A helical minibinder on sporulation initiation phosphotransferase F: questions and answers

One phenylalanine stands out on the surface where this small binder is modelled to sit. It belongs to the target, sporulation initiation phosphotransferase F from Flavobacteriaceae, and side chains from several parts of the binder converge on it. The structures and outcomes here are all computed, and no experiment has yet checked any of them.

Target sequence: MTINTICIIDDDPIFVFGSKILLRNNSFASDYLICQNGKEALDVITPLIESEESLPEVIFLDLNMPIMDGWEFLDEFGKLSEENNIRIYILSSSVDSRDIERAKNYGMVNGFIAKPLTDAKIKELAQEIEG
Starting binder sequence: QNYLDDPPLSEITKEELKKAFKQVKRIARESDSVSELVERVLKQAEKDGISLNTWMAALARLYIELYDSEDEDAKRIKRLASEALKEAARRAAQ

The predicted pose of the binder on its target:
Amino acid sequence: MTINTICIIDDDPIFVFGSKILLRNNSFASDYLICQNGKEALDVITPLIESEESLPEVIFLDLNMPIMDGWEFLDEFGKLSEENNIRIYILSSSVDSRDIERAKNYGMVNGFIAKPLTDAKIKELAQEIEG
Amino acid sequence: QNYLDDPPLSEITKEELKKAFKQVKRIARESDSVSELVERVLKQAEKDGISLNTWMAALARLYIELYDSEDEDAKRIKRLASEALKEAARRAAQ
């Protein structure tokens, strides 16, 4: 497996726990970083970018979160560094064509995925990342 | 602190999770309340020697499988699974 660390940014602790089970069962990553909103995620990730420490290679980003939502996170994340290779996948329970179009304005966003993560989707993503 | 943030997932075997998941699906369908579901899961965990963490993982898997279902019985089961998991996690954190 080529993915070492992933980050899940989502305020639903049950969804996060269930998603970790599925990801681990598919050997998707060795390590998991969990953040409950965009602000917490920025607080964790910004120092890693600035120190050039081990960054998460994949971020699963929920859009609807308290404090700082997924769009606000993307706006702030885009200011940090252009040289990171982090792949961001938006996970949303409500897939709207306007949100898909909006996501295209963010070059760091690699995909828009309807919740939930499934075994099939995880395997598909693993092939895309490795391929 | 939220036990669900960093549970010891490395201790959960795929084979035990598969067994627990099949039983959790049955128990959740049969249960009328969160309290009933939690009690039956805890009793079954004692009987089988399968860890509470594995049973919590099985509840979470059920939640995920039913996440976007529009069927009303599936929505009821999803809600029961999530609330039972929250209660089990609360107990594990104590």

That phenylalanine is target F17. In the starting design it touches binder P7 and L9 from a loop, A60 from helix 3 and L85 from helix 4. Around it lie target I14, F15, G18, I21 and L22, mostly greasy, with polar or charged groups at the rim: D12, K20, R24, N25 and K115. Binder Y63 reaches D12 with a hydrogen bond, and the side chain of binder K14 bonds to the backbone of target N25. Each step below makes a substitution in the binder and compares it with the parent, the best design so far.

Q: Binder S82 sits on helix 4, where its small polar side chain only grazes target I14. Would the S82->K variant be a stronger or a weaker candidate for binding the target?

A: Weaker, by prediction, so the starting design remains the parent. K82 does make fuller contact with target I14, but binder D68 loses its contact with target P116. A likely reason is that a charged lysine gains little from resting against a greasy isoleucine.

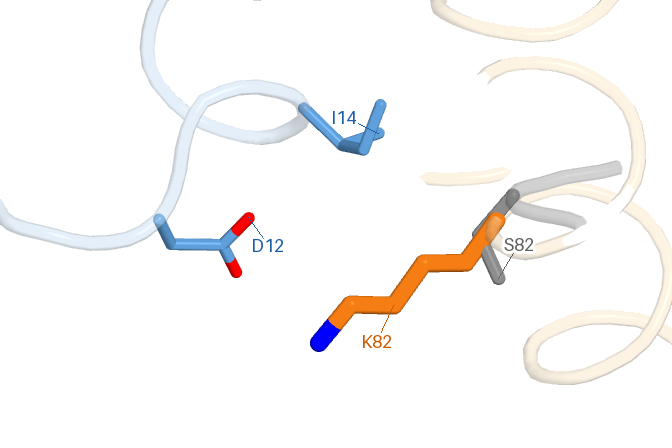
Binder S82->K beside target D12 and I14, with the old side chain gray, the new one orange and the target's residues blue. These views use one predicted model apiece and draw its polar contacts as dashes; the text counts only contacts that most of the models share.

Q: Binder A60 lies on helix 3, with its single methyl group against target F17. Suppose A60->L were present. Would this binder become a poorer binder of the target?

A: Yes, a much poorer one is predicted, and the parent stays. The model no longer finds a placement it can trust, so there are no new contacts to interpret. Leucine is greasy, like the surface it faces, so size is the likelier problem: there may be no room for it here.

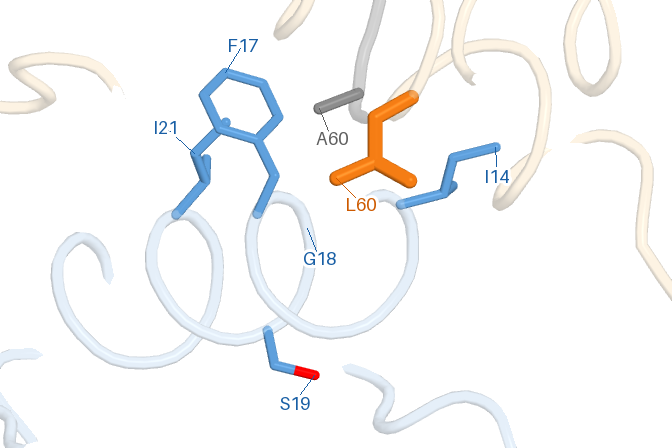
Binder A60->L, with target I14, F17, G18, S19 and I21.

Q: Binder D68, in the loop after helix 3, rests against target P116. Should I expect D68->E to boost binding?

A: No, a decline is predicted, and the parent is kept. E68 leaves P116 and touches target S93 and K115 instead. Binder Y63 adds a packing contact with D12 and Y67 gains a hydrogen bond to K115, while L4 loses P13. An acid beside a lysine looks favorable on charge, so the contacts don't explain this result.

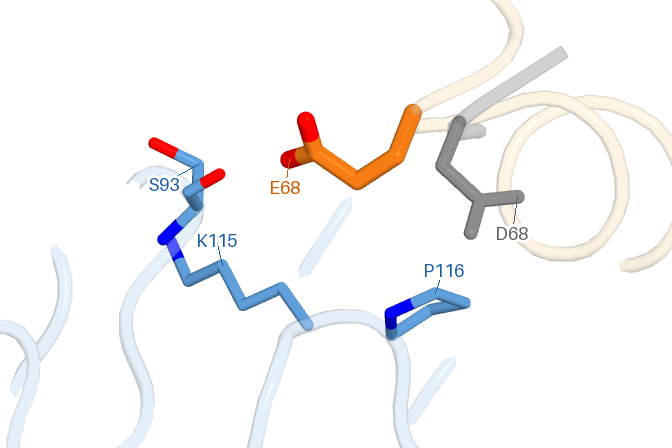
Binder D68->E, with target S93, K115 and P116.

Q: Binder I64, on helix 3, packs against target F15, G18, L22 and P116. Is binding to the target worse or better with I64->L?

A: Better, according to the model, and L64 is carried forward into the parent. The contact list alone would not suggest it: L64 keeps F15 and G18 but loses L22 and P116, binder L9 loses I21, and D68 loses P116. Binder Y67 gains a hydrogen bond to K115, but the same bond appeared in the weaker D68->E variant, so it can't be the whole story. Perhaps leucine's different shape simply suits this greasy patch.

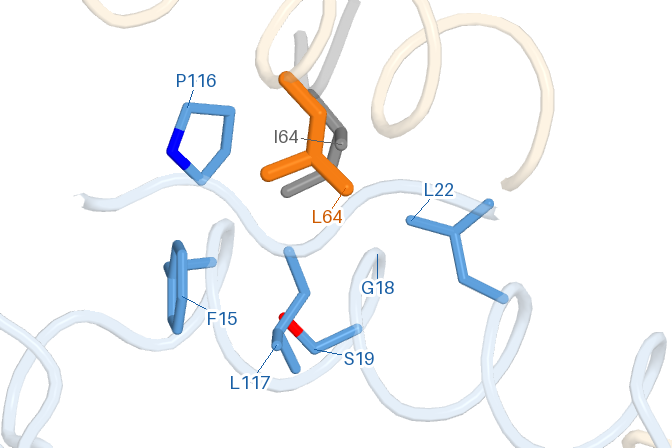
Binder I64->L, with target F15, G18, S19, L22, P116 and L117.

Q: The parent now carries L64, and A60 still packs against target F17. Would the A60->L variant, made in this new setting, be a stronger or a weaker candidate for binding the target?

A: Much weaker, the prediction says, so the parent is unchanged. Again the binder has no reliable modelled position. The change at neighboring position 64 has not made leucine acceptable at 60, which fits the idea that the space beside F17 is tight.

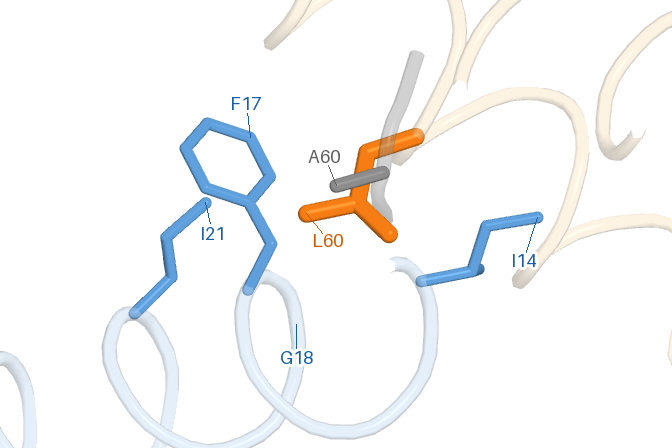
Binder A60->L on the parent carrying L64, with target I14, F17, G18 and I21.

Q: Binder L17, on helix 1, lightly brushes target I21 and N25. Suppose L17->F were present. Would this binder become a poorer binder of the target?

A: Yes, a poorer one is expected, and L17 stays in the parent. The new phenylalanine packs properly on target I21, yet binder K14 loses its packing against N25. One plausible reading is that the bulkier ring disturbs its surroundings more than its own contact repays.

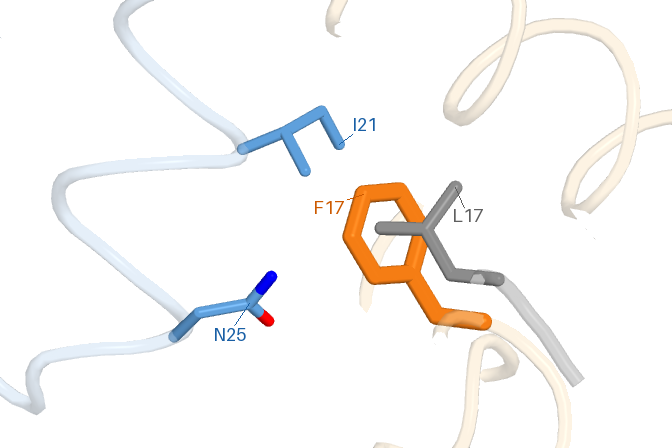
Binder L17->F, with target I21 and N25.

Q: Binder A57, on helix 3, packs its methyl group against target I21. Should I expect A57->G to boost binding?

A: Yes, a boost is predicted, and G57 joins L64 in the parent. G57 itself only skims target F17 and I21. Around it, binder I12 now packs on I21 and L64 reaches P116, while the hydrogen bond from the backbone of binder D5 to K20 disappears. Removing a methyl group may let neighboring side chains settle closer, though glycine often loosens a helix, so this gain should not be taken as a general rule.

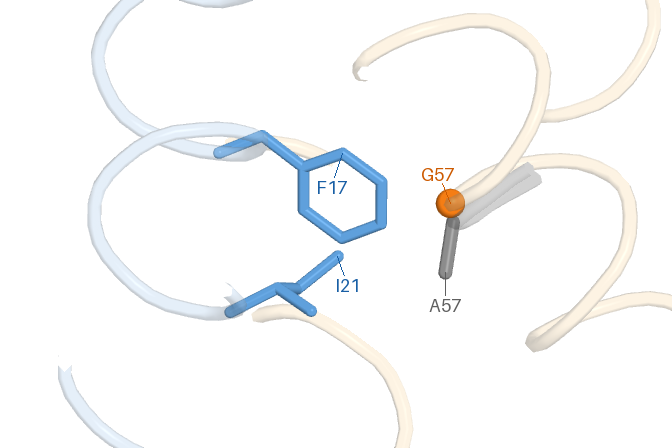
Binder A57->G, with target F17 and I21.

Q: Position 60 still holds alanine, packed on target F17. Is binding to the target worse or better with A60->E?

A: Far worse, by prediction, and the parent stands. The model offers no dependable arrangement of the two chains. Glutamate is larger than alanine and also brings a negative charge toward a greasy surface, so either property could be at fault.

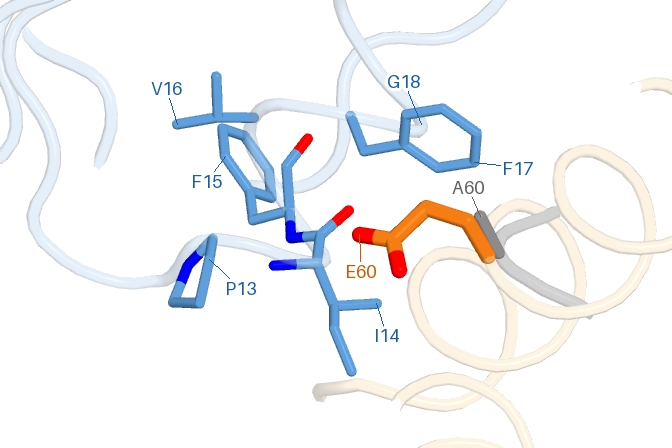
Binder A60->E, laid onto the earlier design's pose, with target P13, I14, F15, V16, F17 and G18.

Q: Binder E72 sits near the start of helix 4 and has no lasting contact with the target. Would the E72->P variant be a stronger or a weaker candidate for binding the target?

A: Neither; the two are predicted to be about equivalent, and the parent keeps E72. P72 makes no lasting contact either, although the backbone of binder L9 gains a hydrogen bond to target R24. Proline often breaks a helix in its middle but is better tolerated near the start, which may be why it does little harm here.

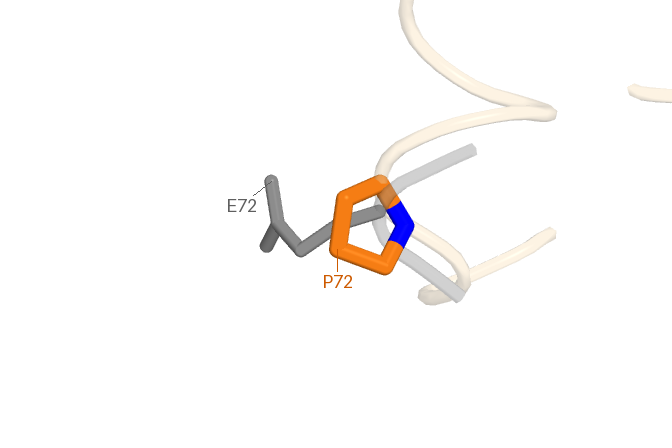
Binder E72->P, with no target residue close enough to be drawn.

Q: Binder Y63, on helix 3, bonds to target D12 and also packs on D12, I14 and F15. Suppose Y63->N were present. Would this binder become a poorer binder of the target?

A: Yes, a far poorer one is predicted, and Y63 is retained. N63 keeps only I14. Binder Y67 also loses its packing on F15 and its hydrogen bond to K115. Asparagine is polar but short and has no aromatic ring, so it probably cannot replace both the reach and the greasy surface of tyrosine.

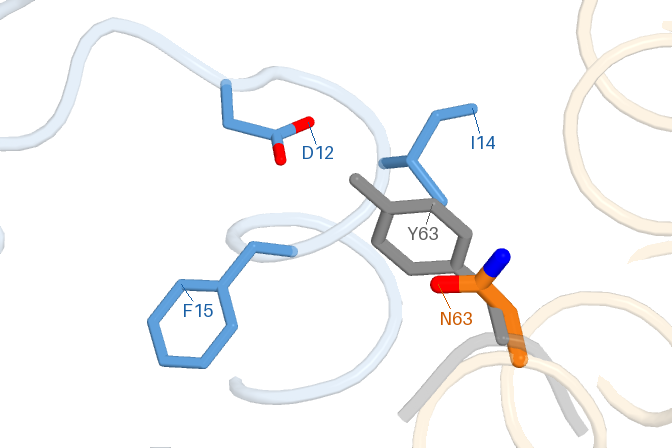
Binder Y63->N, with target D12, I14 and F15.

Q: Back at binder A60, against target F17, the candidate is now a polar, uncharged side chain. Should I expect A60->Q to boost binding?

A: No, expect a steep decline, according to the model; the parent is unchanged. Once more the complex cannot be placed with confidence. Glutamine has no charge, so charge is not needed to explain a failure at this position, and bulk remains the simplest inference.

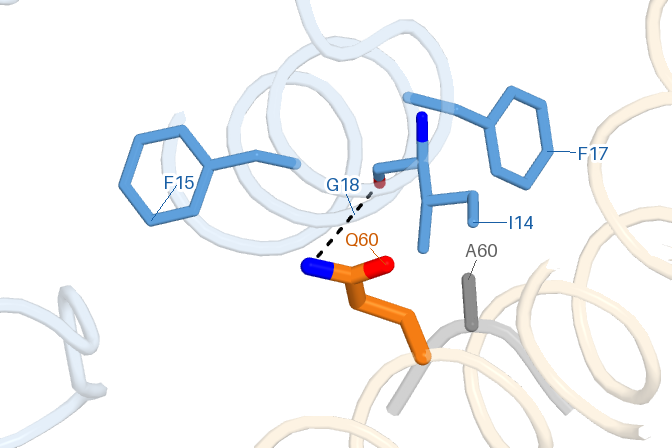
Binder A60->Q, with target I14, F15, F17 and G18.

Q: Valine is greasy and smaller than leucine. Is binding to the target worse or better with A60->V, where alanine now touches target F17?

A: Much worse, the model predicts, and alanine stays. No trustworthy placement emerges here either. Valine is only modestly larger than alanine, which suggests that the space beside F17 has very little to spare.

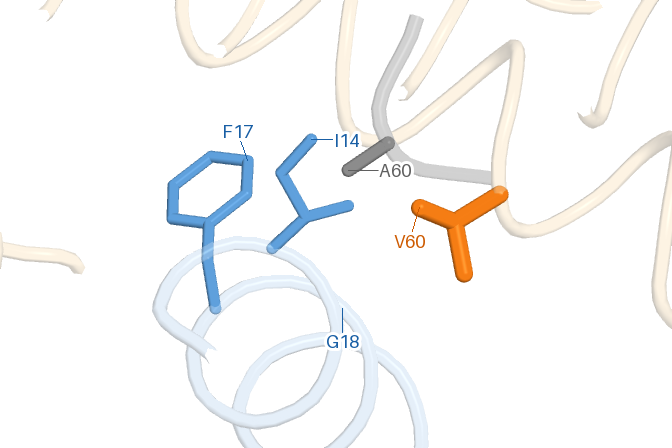
Binder A60->V, with target I14, F17 and G18.

Q: Binder L85, on helix 4, packs on target I14 and F17. Would the L85->E variant be a stronger or a weaker candidate for binding the target?

A: Far weaker, by prediction, so L85 remains in the parent. The modelled complex loses any well-defined position. Glutamate puts a negative charge where a greasy side chain met two greasy target residues, and that mismatch is the likely cause.

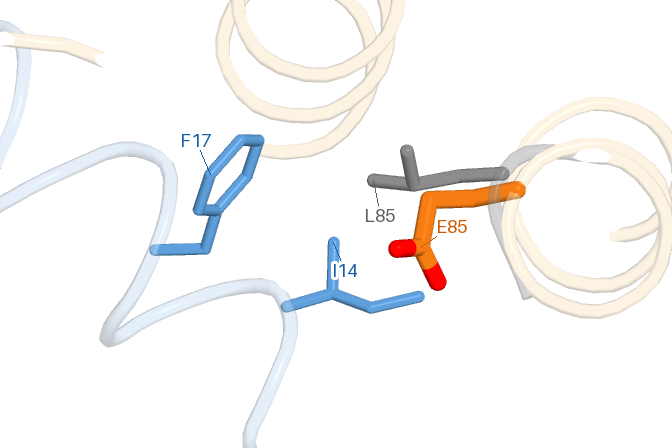
Binder L85->E, laid onto the earlier design's pose, with target I14 and F17.

Q: Binder R61, on helix 3, has no lasting contact with the target. Suppose R61->V were present. Would this binder become a poorer binder of the target?

A: No, a better one is predicted, and V61 is carried forward with L64 and G57. V61 packs on target I21. Binder I12 trades I21 for F17, and the backbones of L9 and I12 each gain a hydrogen bond to R24; in exchange, L4 and M56 lose contact with F17. A greasy valine plausibly suits I21 better than a charged arginine does.

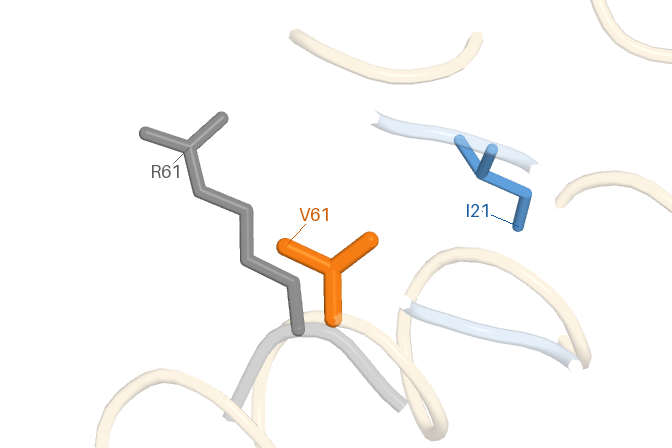
Binder R61->V, with target I21.

Q: Binder D5, in the loop before helix 1, just grazes target Q36. Should I expect D5->N to boost binding?

A: No, expect no real change, the prediction says, and D5 stays in the parent. N5 makes only slight contacts, with target P13, K20, I34 and Q36. Losing the negative charge appears to cost little, probably because D5 had no firm contact to lose.

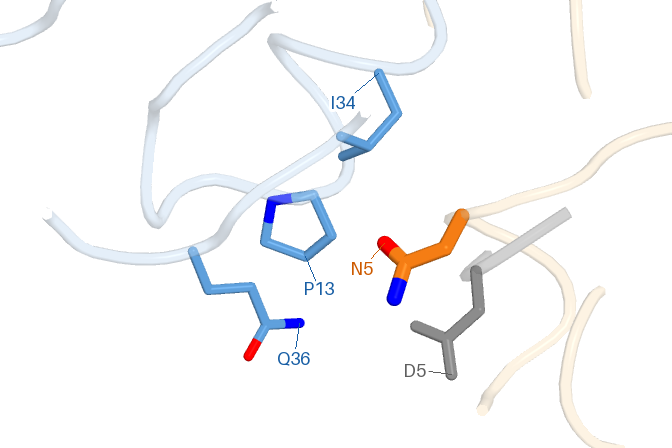
Binder D5->N, with target P13, I34 and Q36.

Q: Binder K14, on helix 1, packs on target N25, and its side chain bonds to that residue's backbone. Is binding to the target worse or better with K14->E?

A: Neither; it is predicted to be about unchanged, and the parent keeps K14. E14 still packs on N25 but lacks the hydrogen bond. The retained packing may be enough at this edge, where even a reversed charge is tolerated.

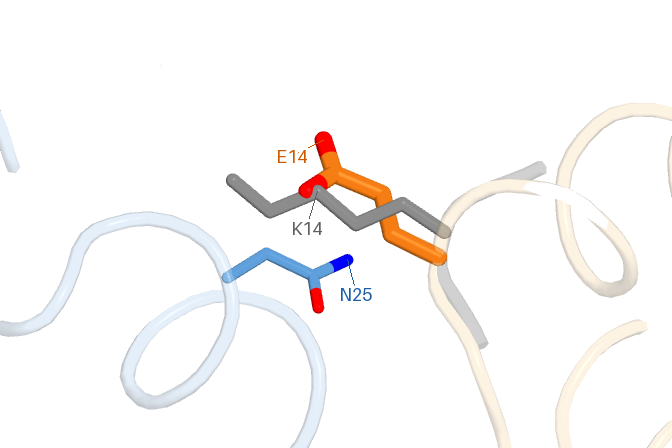
Binder K14->E, with target N25.

Q: Binder S10, in the loop before helix 1, lies close to target R24 without settling on it. Would the S10->H variant be a stronger or a weaker candidate for binding the target?

A: Neither; the model rates it as roughly equivalent, and S10 stays. H10 also meets R24 only lightly. Nearby, binder L4 gains contact with F17 while Y3 loses it, an exchange that may roughly balance out.

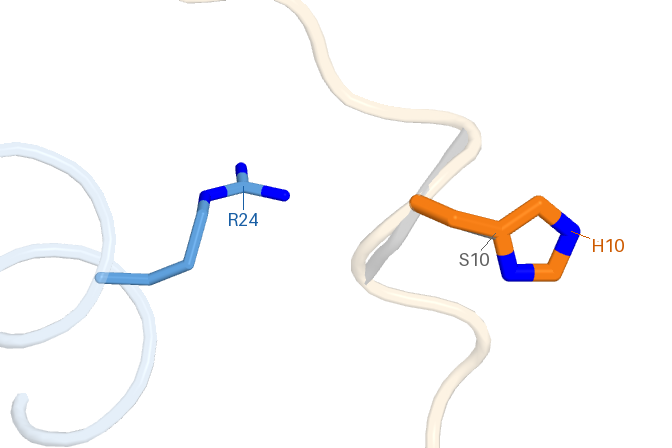
Binder S10->H, with target R24.

Q: Binder S69, in the loop before helix 4, has no lasting contact with the target. Suppose S69->A were present. Would this binder become a poorer binder of the target?

A: No, about as good as before, by prediction, and the parent is unchanged. A69 has no lasting contact either. A small change away from the interface would be expected to matter little.

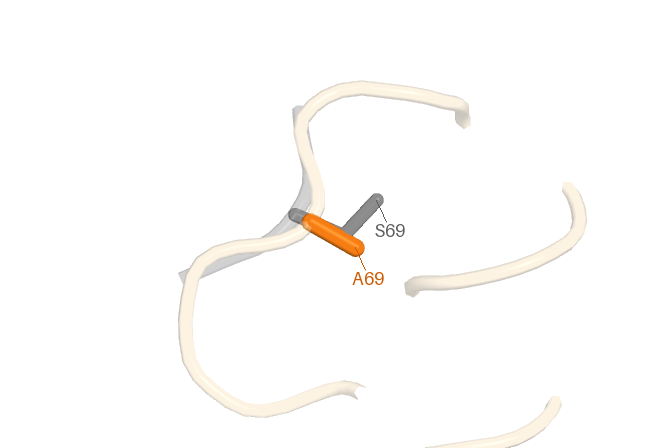
Binder S69->A, with no target residue close enough to be drawn.

Q: Binder Y3, near the start of the chain, packs its ring on target F17. Should I expect Y3->K to boost binding?

A: No, expect no clear change, according to the model, and Y3 is kept. K3 only skims target I34. Binder L9 and L85 both lose F17, but L9 gains R24 and binder D6 forms a salt bridge with K20. The new charge pairing may offset the lost greasy contacts.

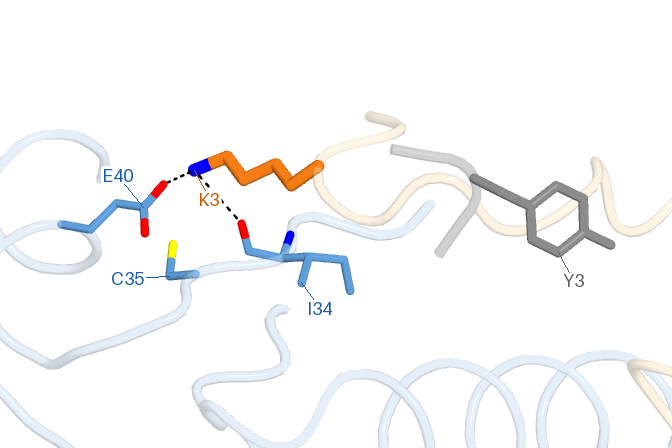
Binder Y3->K, with the old binder laid onto the new pose and target I34, C35 and E40 drawn.

The overall best is therefore the parent carrying I64->L + A57->G + R61->V. It is predicted to be a far better binder than the starting design, and its modelled interface is well defined.

Final binder sequence: QNYLDDPPLSEITKEELKKAFKQVKRIARESDSVSELVERVLKQAEKDGISLNTWMGALAVLYLELYDSEDEDAKRIKRLASEALKEAARRAAQ

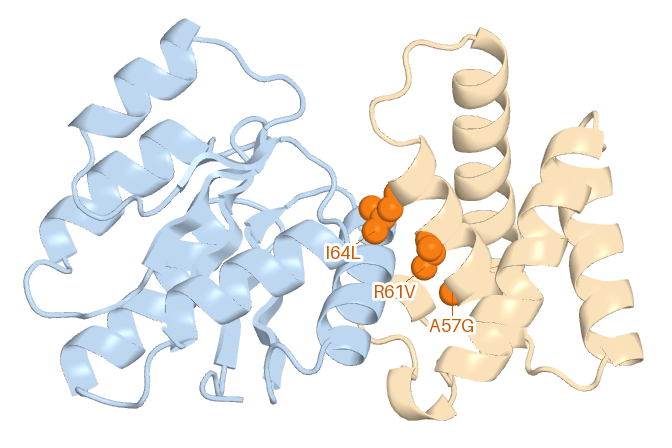
The whole final complex, target pale blue and binder pale orange, with the side chains that differ from the start shown as orange spheres.

What does this target want from a binder? The predictions favor a close, greasy fit around target F17, with polar contacts at the rim. Helix 3 carries much of it. Position 60 should stay alanine: leucine, valine, glutamine and glutamate all fail there, so added bulk is the thing to avoid. Position 63 favors tyrosine, which combines a ring over I14 and F15 with a hydrogen bond to D12; asparagine is a poor substitute. Position 64 favors leucine over isoleucine, although the contacts don't show why.

Near target I21, valine at 61 and glycine at 57 are both predicted to help, so filling space is useful at one position and freeing it at the other. More bulk is not always welcome nearby, since phenylalanine at 17 is expected to weaken binding. On helix 4, position 85 needs a greasy side chain such as leucine against I14 and F17, and a negative charge there is best avoided. Lysine at 82 and glutamate at 68 are also disfavored, even though each makes contacts of its own.

The tested changes at positions 3, 5, 10, 14, 69 and 72 make little predicted difference, so these places look more forgiving, at least for those substitutions. Binder P7, L9 and Y67 also touch the target in the final model, but they were never changed, so their importance is inferred from contacts alone. The broader lesson is to judge a substitution by how the whole interface settles, because a new contact by itself does not reliably predict a better binder.